# Designing a minibinder for the ChsH2 C-terminal OB-fold domain-containing protein

The starting design is a 91-residue minibinder that lays its first strand alongside a strand of its target, the ChsH2 C-terminal OB-fold domain-containing protein. Every structure and binding effect described here is computed, not measured.

Target sequence: MKKNPNAKLEEDWKDLSGTTVLNLPFPDDWTDEELKRMKPIMIKQPLEQKYYHSYGQDSPWFAAVSNGILLGSKCTHCNFVTANPKLACQECYSTDSTVWTKLPSEGKIHAFTVCHFGAEAFLDQTPFILSLIEFEGVDTLFLTRVIGLDTAEASLDWIGMEVKAKFAKLSQLKPTDVYFVPK

Starting binder: GDDYDEDDLVTFDLTFYFEVDGEKRIFEFKRTYNYSSPRFYDNFLDDVEEIAKEQFDLSDEQLRNFVRALFFMVFPDWDGYWYFNGKIRKN

Computed backbone of the complex, before any changes:
């Protein structure tokens, strides 16, 4: 794991024109308590209008992705593991039992869609593949892009294909900073 | 009367590959909608549900999961994606 030995969570965040943030500082030996105390990451978009927004208590997920780590949530009451951060357990509905947990970086295509044309407001390419990824030990699926497959060759045989996470080198603090490729 | 502009049309053309009850299946969907209609999302969801119900022998829970999964795959608003990602059970 690459370390940023001079980084501190707050001091290394730089307000850059163009809103590109290189890897956020992330503690090497993180604990659930430390992540829960992480200050919200402020996302600055120097566009025609200045919008400031935050992912709030989900900020550690984005910091982890910028460091090549995929986090989810585990319920300490019923052991249900969710692929994304959740405040309440969706299985047993406990509201104070969830902790951050590291997810595997490898999984399998559970299901996928080849989209040739769709709602274009946020899409930057067609055809493209969106997939529900399943991980060992995780009870929910993770929706993400799959890159590196030829959409013209799509078939049912892709279900069950082993895939691995890739992380954008230049974080934009968006969920799309992680994507998956065939293993 | 025009309740919508012809320029507000969007055509979905997608192929969804999935597995249910141990069998791998394909769902093909090609429909055109007016995205400025107040029923845009409802029209899409109703069509997907109706077609899937006719093609596949799905339980009520399986059908709801099918429709939900396809909706989020087709409308990946990355901010909205964040709120709904992780809700779909593996089984």
């Amino acid at each position: 794991m690459k370390k940023n030995p001079n980084a501190k969570l707050e001091e290394d965040w730089k307000d850059l024109s163009g809103t590109t943030v290189l890897n956020l500082p992330f503690p090497d030996d993180w604990t659930d308590e430390e992540l829960k105390r992480m200050k919200p990451i402020m996302i600055k978009q120097p566009l025609e209008q200045k919008y400031y927004h935050s992912y709030g208590q989900d900020s550690p997920w984005f910091a982890a992705v910028s460091n090549g780590i995929l986090l989810g949530s585990k319920c300490t009451h019923c052991n249900f593991v969710t692929a994304n951060p959740k405040l309440a357990c969706q299985e047993c509905y406990s509201t104070d039992s969830t902790v951050w947990t590291k997810l595997p970086s490898e999984g399998k295509i559970h299901a996928f869609t080849v989209c040739h044309f769709g709602a274009e407001a946020f899409l930057d390419q067609t055809p493209f593949i969106l997939s529900l990824i399943e991980f060992e030990g995780v009870d929910t699926l993770f929706l993400t892009r799959v890159i590196g497959l030829d959409t013209a060759e799509a078939s049912l045989d892709w279900i069950g294909m082993e895939v691995k996470a890739k992380f954008a080198k230049l974080s934009q603090l968006k969920p799309t900073d992680v994507y998956f490729v065939p293993k | 009367g025009d309740d919508y502009d012809e320029d507000d049309l969007v055509t979905f053309d997608l192929t969804f590959y999935f597995e249910v009850d141990g069998e791998k299946r394909i769902f093909e969907f090609k429909r055109t909608y007016n995205y400025s209609s107040p029923r845009f999302y409802d029209n899409f969801l109703d069509d997907v549900e109706e077609i899937a119900k006719e093609q596949f022998d799905l339980s009520d829970e399986q059908l709801r999961n099918f429709v939900r999964a396809l909706f989020f795959m087709v409308f990946p608003d990355w901010d909205g994606y964040w709120y709904f990602n992780g809700k779909i059970r593996k089984n």

Binder Asp13, Thr15 and Tyr17 pair their backbones with target His116, Val114 and Phe112. In the binder's second helix, Met73 rests near target Leu130, while Trp82 in the third lies against target Trp61 and Phe62. The binder's C-terminal loop follows target Asp139 and Leu141.

Each round makes substitutions in the incumbent, the best binder so far, and is judged against it.

## The strands and the third helix

In the first strand, Leu14 touches target Thr113, and Tyr17 lies against target Phe112 and Leu156. Does changing leucine 14 to isoleucine and tyrosine 17 to tryptophan improve predicted recognition? No, it worsens greatly, and the binder cannot be placed reliably. The larger ring may crowd the paired strands, though either substitution could be responsible.

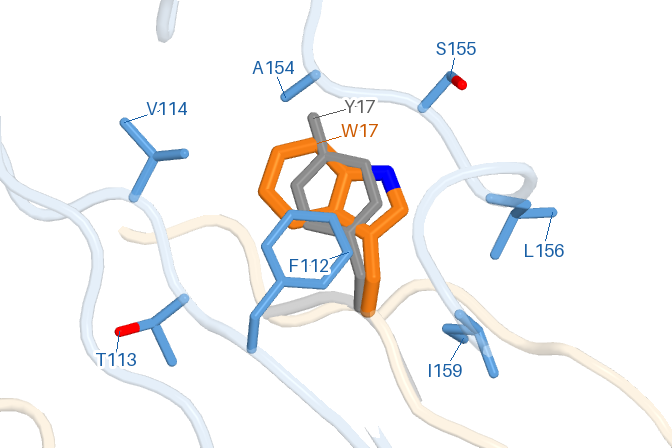
Tyrosine 17 to tryptophan near target Phe112 and Leu156, with the old side chain gray, the new one orange and target residues blue. Only one of the repeated predictions is pictured each time, with dashes for its possible hydrogen bonds; the text goes by what most predictions agree on, which may be fewer bonds.

Binder Asp13 pairs with target His116, while Lys24 and Ile26 in the second strand touch target Leu156. Is modelled binding better with aspartate 13 to glutamate, lysine 24 to glutamate and isoleucine 26 to arginine? No, far worse, again with an uncertain placement. The new charges may suit the nonpolar surface around target Leu156 poorly.

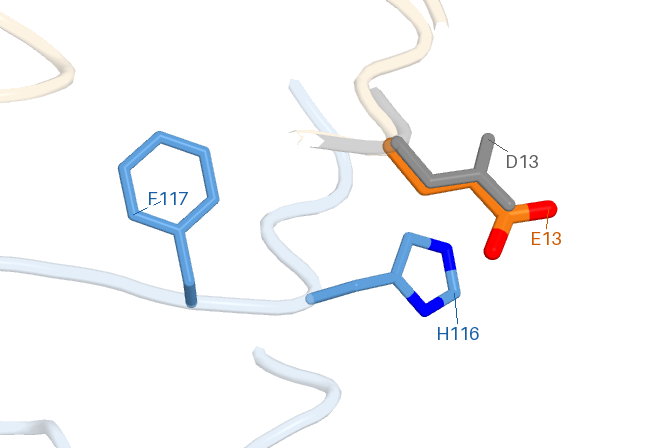
Aspartate 13 to glutamate beside target His116 and Phe117.

In the third helix, Phe84 makes no lasting target contact and Lys87 only brushes target Lys86 and Gln90. Is a variant with phenylalanine 84 to tyrosine and lysine 87 to leucine predicted to bind more tightly? Yes, and it becomes the incumbent. Leu87 settles against target Lys86 and hydrogen-bonds through its backbone to Gln90, while Tyr84 stays off the interface. Removing a positive charge beside a target lysine plausibly helps, though neither change is tested alone.

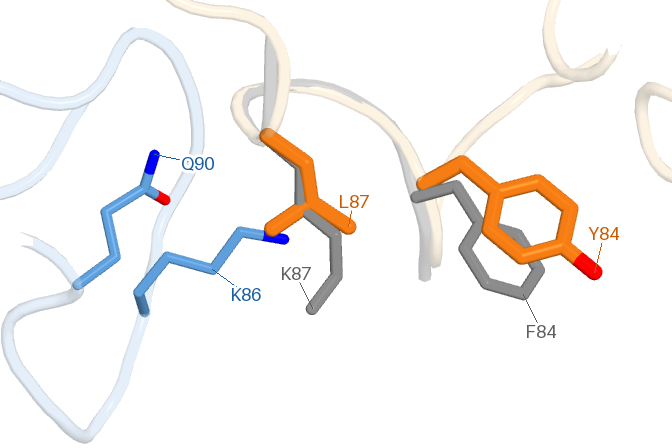
Lysine 87 to leucine and phenylalanine 84 to tyrosine, with target Lys86 and Gln90.

Binder Asp13 still lies against target His116, and Lys24 against target Leu156 and Ile159. Do aspartate 13 to glutamine and lysine 24 to tyrosine improve computed recognition? No, it falls sharply. Both new residues keep those contacts, so nothing local explains the drop. Farther away, binder Trp82 loses its hydrogen bond to target Asp58.

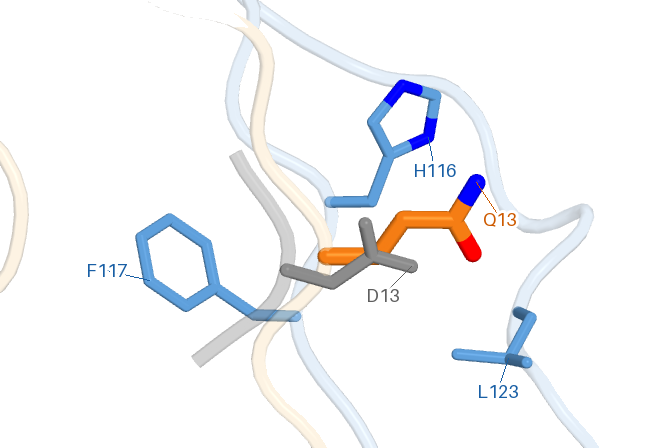
Aspartate 13 to glutamine near target His116, Phe117 and Leu123.

Binder Leu14 now touches target Thr113 and Phe117, while Asp79 in the third helix has no steady partner. Is predicted binding better with leucine 14 to serine and aspartate 79 to glutamate? No, much worse. Ser14 only grazes the target strand, Glu79 finds no partner, and binder Val74 loses target Phe117. A hydroxyl may be unwelcome in this nonpolar spot.

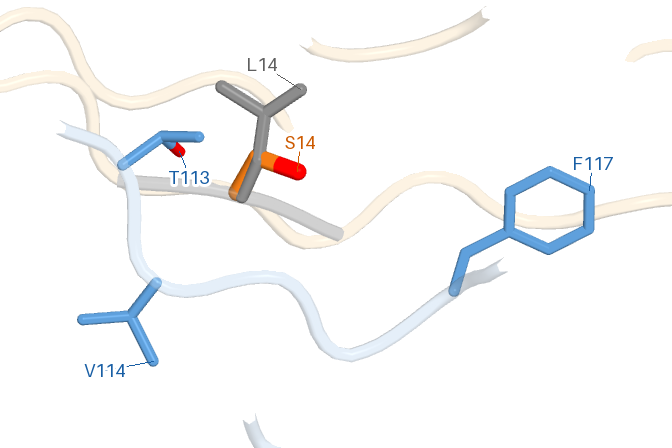
Leucine 14 to serine beside target Thr113, Val114 and Phe117.

Binder Phe18 skims target Ala111, Lys24 touches target Leu156, and Lys90 in the C-terminal loop hydrogen-bonds to the backbone of target Phe135 and Val138. Is tighter binding expected with phenylalanine 18 to leucine, lysine 24 to arginine and lysine 90 to asparagine? No, it is far weaker. Leu18 stays peripheral and Arg24 adds hydrogen bonds to the target backbone, but Asn90 loses those to Phe135 and Val138. Its shorter reach is a likely cause.

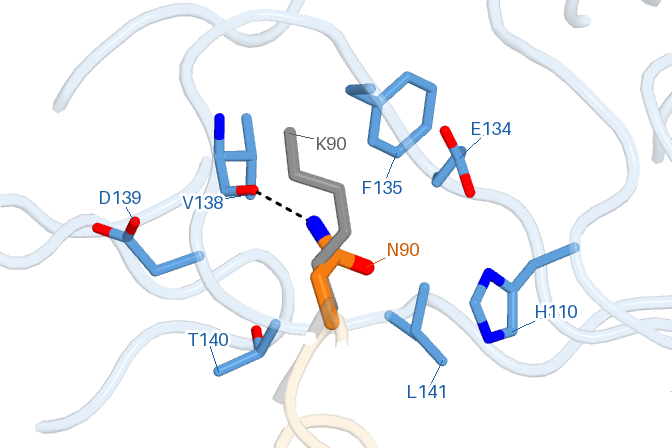
Lysine 90 to asparagine among target Glu134, Phe135, Val138 and Asp139.

## The helices and adjoining loops

Leu70 in the second helix brushes target Thr113, and binder Arg89 forms a salt bridge with target Glu91. Do leucine 70 to serine and arginine 89 to tyrosine improve modelled recognition? No, it worsens. Ser70 has no steady contact, and Tyr89 hydrogen-bonds to target Gln90 and Glu91, which may not make up for the lost charge pair.

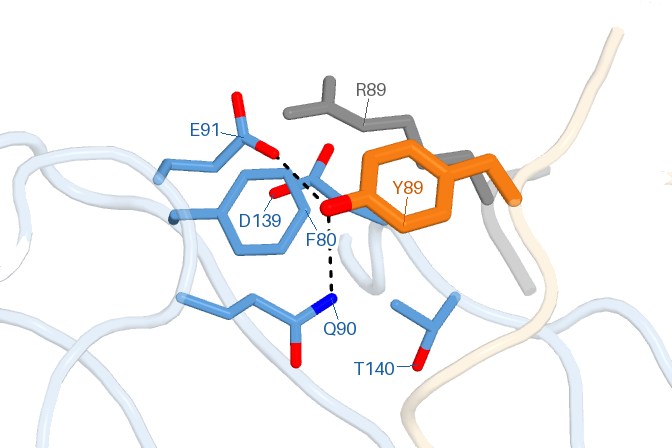
Arginine 89 to tyrosine near target Phe80, Gln90 and Glu91.

Binder Phe18 sits at the interface's rim, and Gly86 in the third helix hydrogen-bonds through its backbone to target Thr140. Is computed binding better with phenylalanine 18 to leucine and glycine 86 to threonine? No, far worse. Leu18 remains marginal, Thr86 loses the hydrogen bond, and binder Tyr81 loses its packing against target Leu143. A branched side chain may not fit where glycine sits.

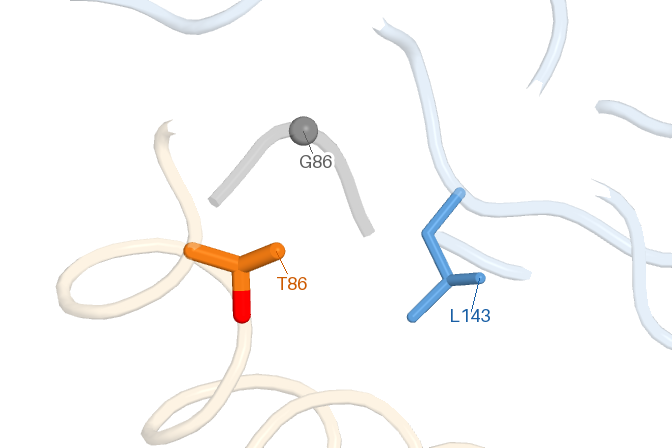
Glycine 86 to threonine near target Leu143, with the old binder laid onto the new pose.

Binder Leu14 touches target Thr113 and Phe117, Met73 touches target Leu130, Leu132 and Leu143, and Pro76, in a loop, has no steady partner. Is tighter binding predicted with leucine 14 to alanine, methionine 73 to tryptophan and proline 76 to glutamate? Yes, and all three are carried forward.

Trp73 spans target Phe122, Leu130, Arg145 and Thr176, while Glu76 touches target Phe122 and forms a salt bridge with Lys174. Ala14 makes only light contact, and binder Phe66 moves against target Leu132 and Leu143. The broader ring and new charge pair may both contribute. Evidently position 14 need not be large in this setting.

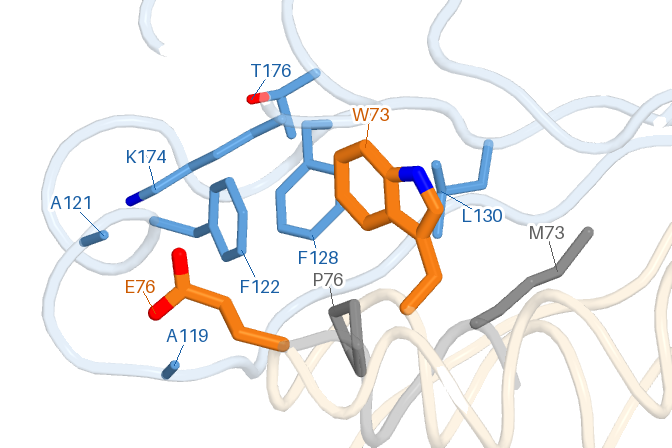
Methionine 73 to tryptophan and proline 76 to glutamate near target Phe122, Leu130 and Lys174, with the old binder laid onto the new pose.

Binder Phe12 touches target Phe117, Phe66 covers target Leu132 and Leu143, and Asn85 hydrogen-bonds to the backbone of that Leu143. Do phenylalanine 12 to valine, phenylalanine 66 to leucine and asparagine 85 to tyrosine improve predicted recognition? No, it declines. Val12 hardly reaches its partner, Leu66 loses steady contact, and Tyr85 touches target Leu143 without the hydrogen bond. Any of these losses could matter.

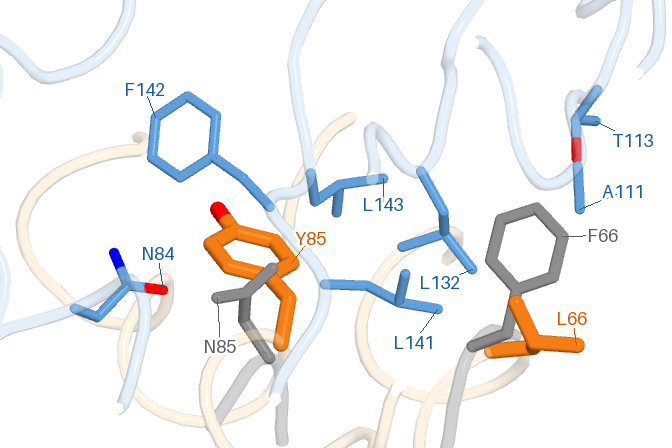
Asparagine 85 to tyrosine and phenylalanine 66 to leucine near target Leu132, Phe142 and Leu143.

In the second helix, Phe71 has no lasting target contact, while Phe75 rests on target Phe117 and Ala119. Is modelled binding better with phenylalanine 71 to valine and phenylalanine 75 to tryptophan? No, worse. Trp75 only skims target Ala119, and Val71 stays off the interface. The larger ring may fit poorly, or the smaller valine may support the binder's fold less well.

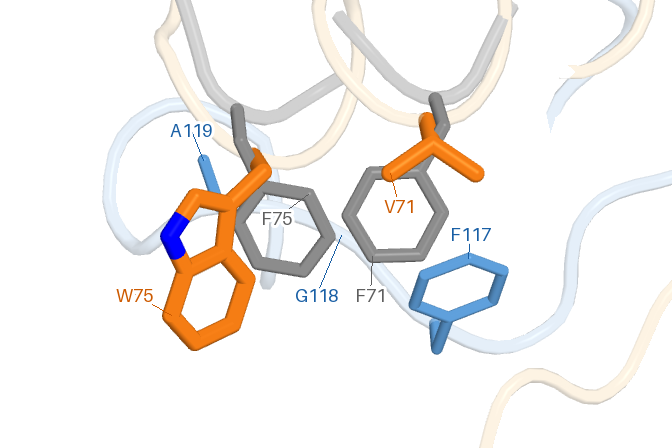
Phenylalanine 75 to tryptophan and phenylalanine 71 to valine, with target Phe117, Gly118 and Ala119.

Binder Thr15 pairs with target Val114, while Val74 nestles against target Phe117 and Phe128 and makes a backbone hydrogen bond with Ala119. Is tighter binding expected with threonine 15 to serine and valine 74 to tyrosine? No, it is weaker. Ser15 keeps the pairing. Tyr74 reaches target Phe122 but loses Phe128 and the Ala119 bond, suggesting that a ring is too bulky here.

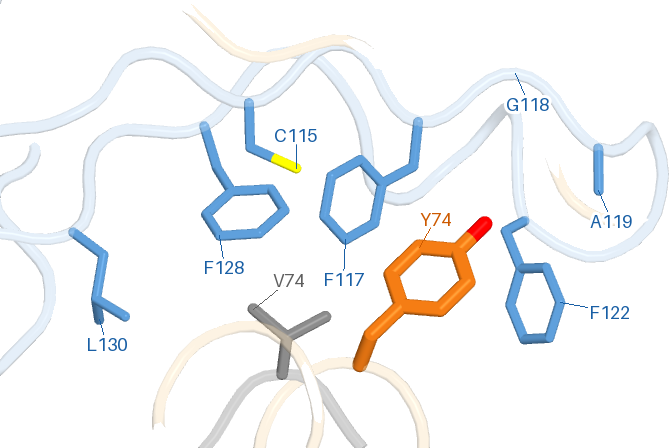
Valine 74 to tyrosine among target Phe117, Ala119, Phe122 and Phe128.

## Where the strands and helices meet the target sheet

Binder Tyr17 lies against target Phe112, Val74 bonds to target Ala119, and Gly86 now bonds to target Gln90. Do tyrosine 17 to phenylalanine, valine 74 to phenylalanine and glycine 86 to glutamate improve computed recognition? No, it worsens greatly. Phe17 keeps its contacts and Glu86 gains a salt bridge with target Lys86, but Phe74 loses the Ala119 bond and binder Tyr81 loses its bond to target Leu143. Added bulk at 74 or 86 may disturb the helices despite the new charge pair.

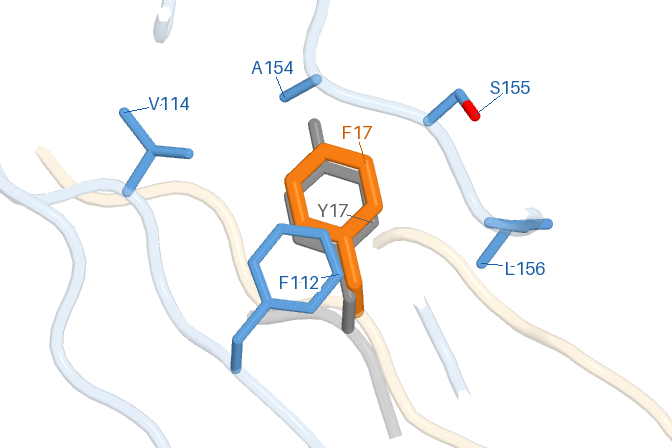
Tyrosine 17 to phenylalanine near target Phe112, Ala154 and Leu156.

Binder Phe18 grazes target Ala111, Leu156 and Ile159, and Phe66 covers target Leu132 and Leu143. Is predicted binding better with phenylalanine 18 to leucine and phenylalanine 66 to isoleucine? No, about the same, so the incumbent stays. Leu18 grazes the same residues and Ile66 retains target Leu132. Both seem tolerated, which points suspicion at the substitutions that accompanied Leu18 earlier.

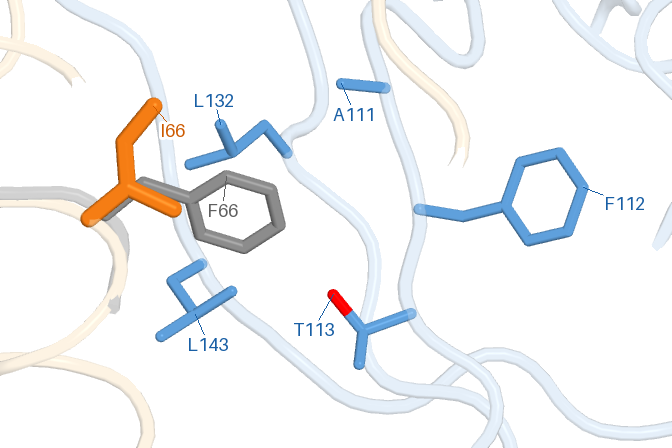
Phenylalanine 66 to isoleucine near target Thr113, Leu132 and Leu143.

Binder Phe18 and Arg25 lightly touch target Leu156, and Leu87 now only brushes target Gln90. Is tighter binding computed with phenylalanine 18 to leucine, arginine 25 to glutamate and leucine 87 to methionine? No, it is far weaker. All three remain peripheral, so their contacts explain little, although binder Phe66 loses target Leu132 and Leu143. Since Leu18 appears tolerable, the charge reversal or the methionine is the likelier cause.

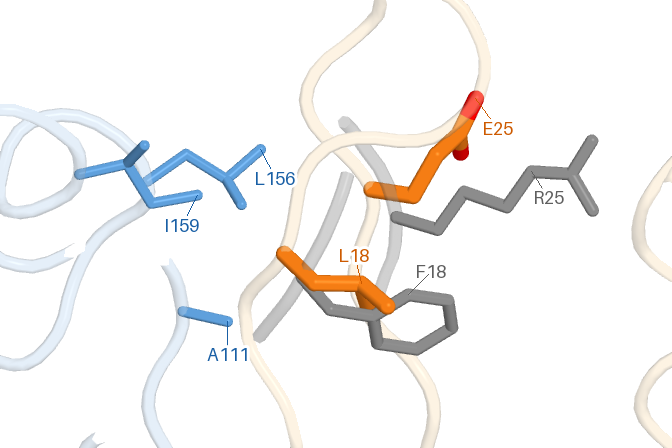
Phenylalanine 18 to leucine and arginine 25 to glutamate near target Ala111, Leu156 and Ile159.

Ile51 in the first helix has no steady target contact, while binder Leu70 now presses against target Thr113, Cys115 and Leu130. Do isoleucine 51 to threonine and leucine 70 to alanine improve modelled recognition? Yes, and both join the incumbent. Thr51 stays off the interface and Ala70 touches lightly, but binder Ala14 gains target Cys115, and Thr15 and Phe66 gain target Thr113. Alanine may let its neighbors approach more closely without the polarity of the serine tried earlier.

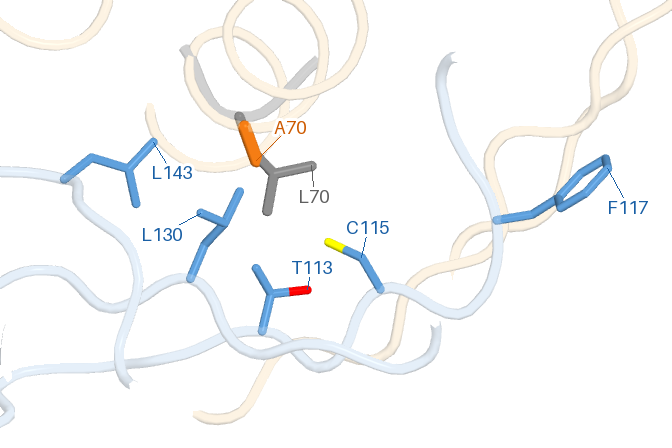
Leucine 70 to alanine near target Thr113, Cys115 and Leu130.

## The third helix and the binder's loops

Binder Glu76 touches target Phe122, Asn85 bonds to the backbone of target Leu143, and Ile88 lies against target Leu132 and pairs with Leu141. Is predicted binding better with glutamate 76 to serine, asparagine 85 to aspartate and isoleucine 88 to alanine? No, far worse. Ser76 loses contact, Asp85 trades the hydrogen bond for a salt bridge with target Lys86, and Ala88 loses both packing and pairing. The new charge pair probably cannot replace those anchors.

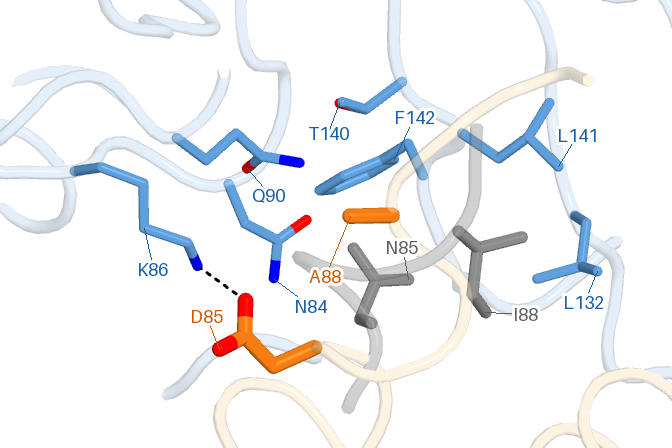
Asparagine 85 to aspartate and isoleucine 88 to alanine near target Lys86, Leu132 and Leu141.

Neither Gln55, in a binder loop, nor Gly80, in the third helix, touches the target steadily. Is tighter binding expected with glutamine 55 to aspartate and glycine 80 to leucine? Yes, and both are kept. Neither gains a partner, though binder Trp82 adds contact with target Pro175. Leucine may steady the helix better than glycine, but the contacts leave the gain largely unexplained.

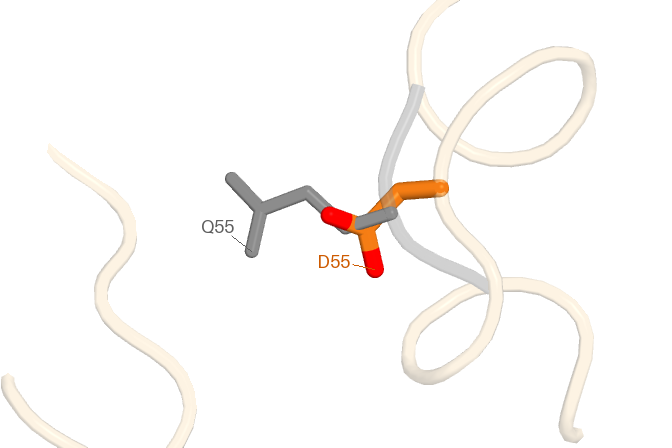
Glutamine 55 to aspartate, with no target residue close enough to be drawn.

## What this target wants

The best design carries Ala14, Thr51, Asp55, Ala70, Trp73, Glu76, Leu80, Tyr84 and Leu87. It is predicted to bind far better than the start, with a confidently modelled interface.

Final binder: GDDYDEDDLVTFDATFYFEVDGEKRIFEFKRTYNYSSPRFYDNFLDDVEETAKEDFDLSDEQLRNFVRAAFFWVFEDWDLYWYYNGLIRKN

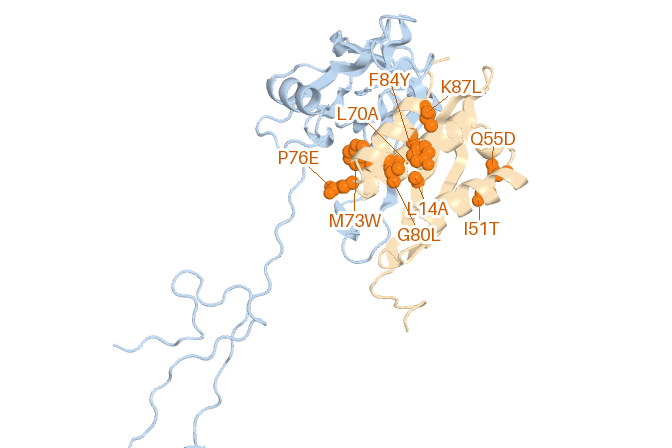
The whole final complex, with the target pale blue, the binder pale orange and side chains that differ from the start as orange spheres.

Because substitutions come in groups, the lessons for single positions are inferences. The predictions favor a binder strand paired with target Phe112 through His116, retaining Asp13, Thr15 and Tyr17, with Lys24 and Ile26 against target Leu156. Over the target sheet, they favor alanine at binder positions 14 and 70, a compact valine at 74, tryptophan at 73, and a nonpolar residue at 66 that reaches target Leu132.

Binder Trp78, Tyr81 and Trp82 supply aromatic contact around target Pro175, although no round varies them. Beyond these, the predictions favor Asn85 for hydrogen bonds to the target backbone, glycine at 86, leucine at 87, Ile88 against target Leu132 and Leu141, Arg89 opposite target Glu91, and a long Lys90 reaching the backbone of target Phe135 and Val138.

They disfavor variants with serine at binder position 14 or 70, rings at 74, or a side chain at 86. They also disfavor giving up backbone hydrogen bonds, even when a new salt bridge appears.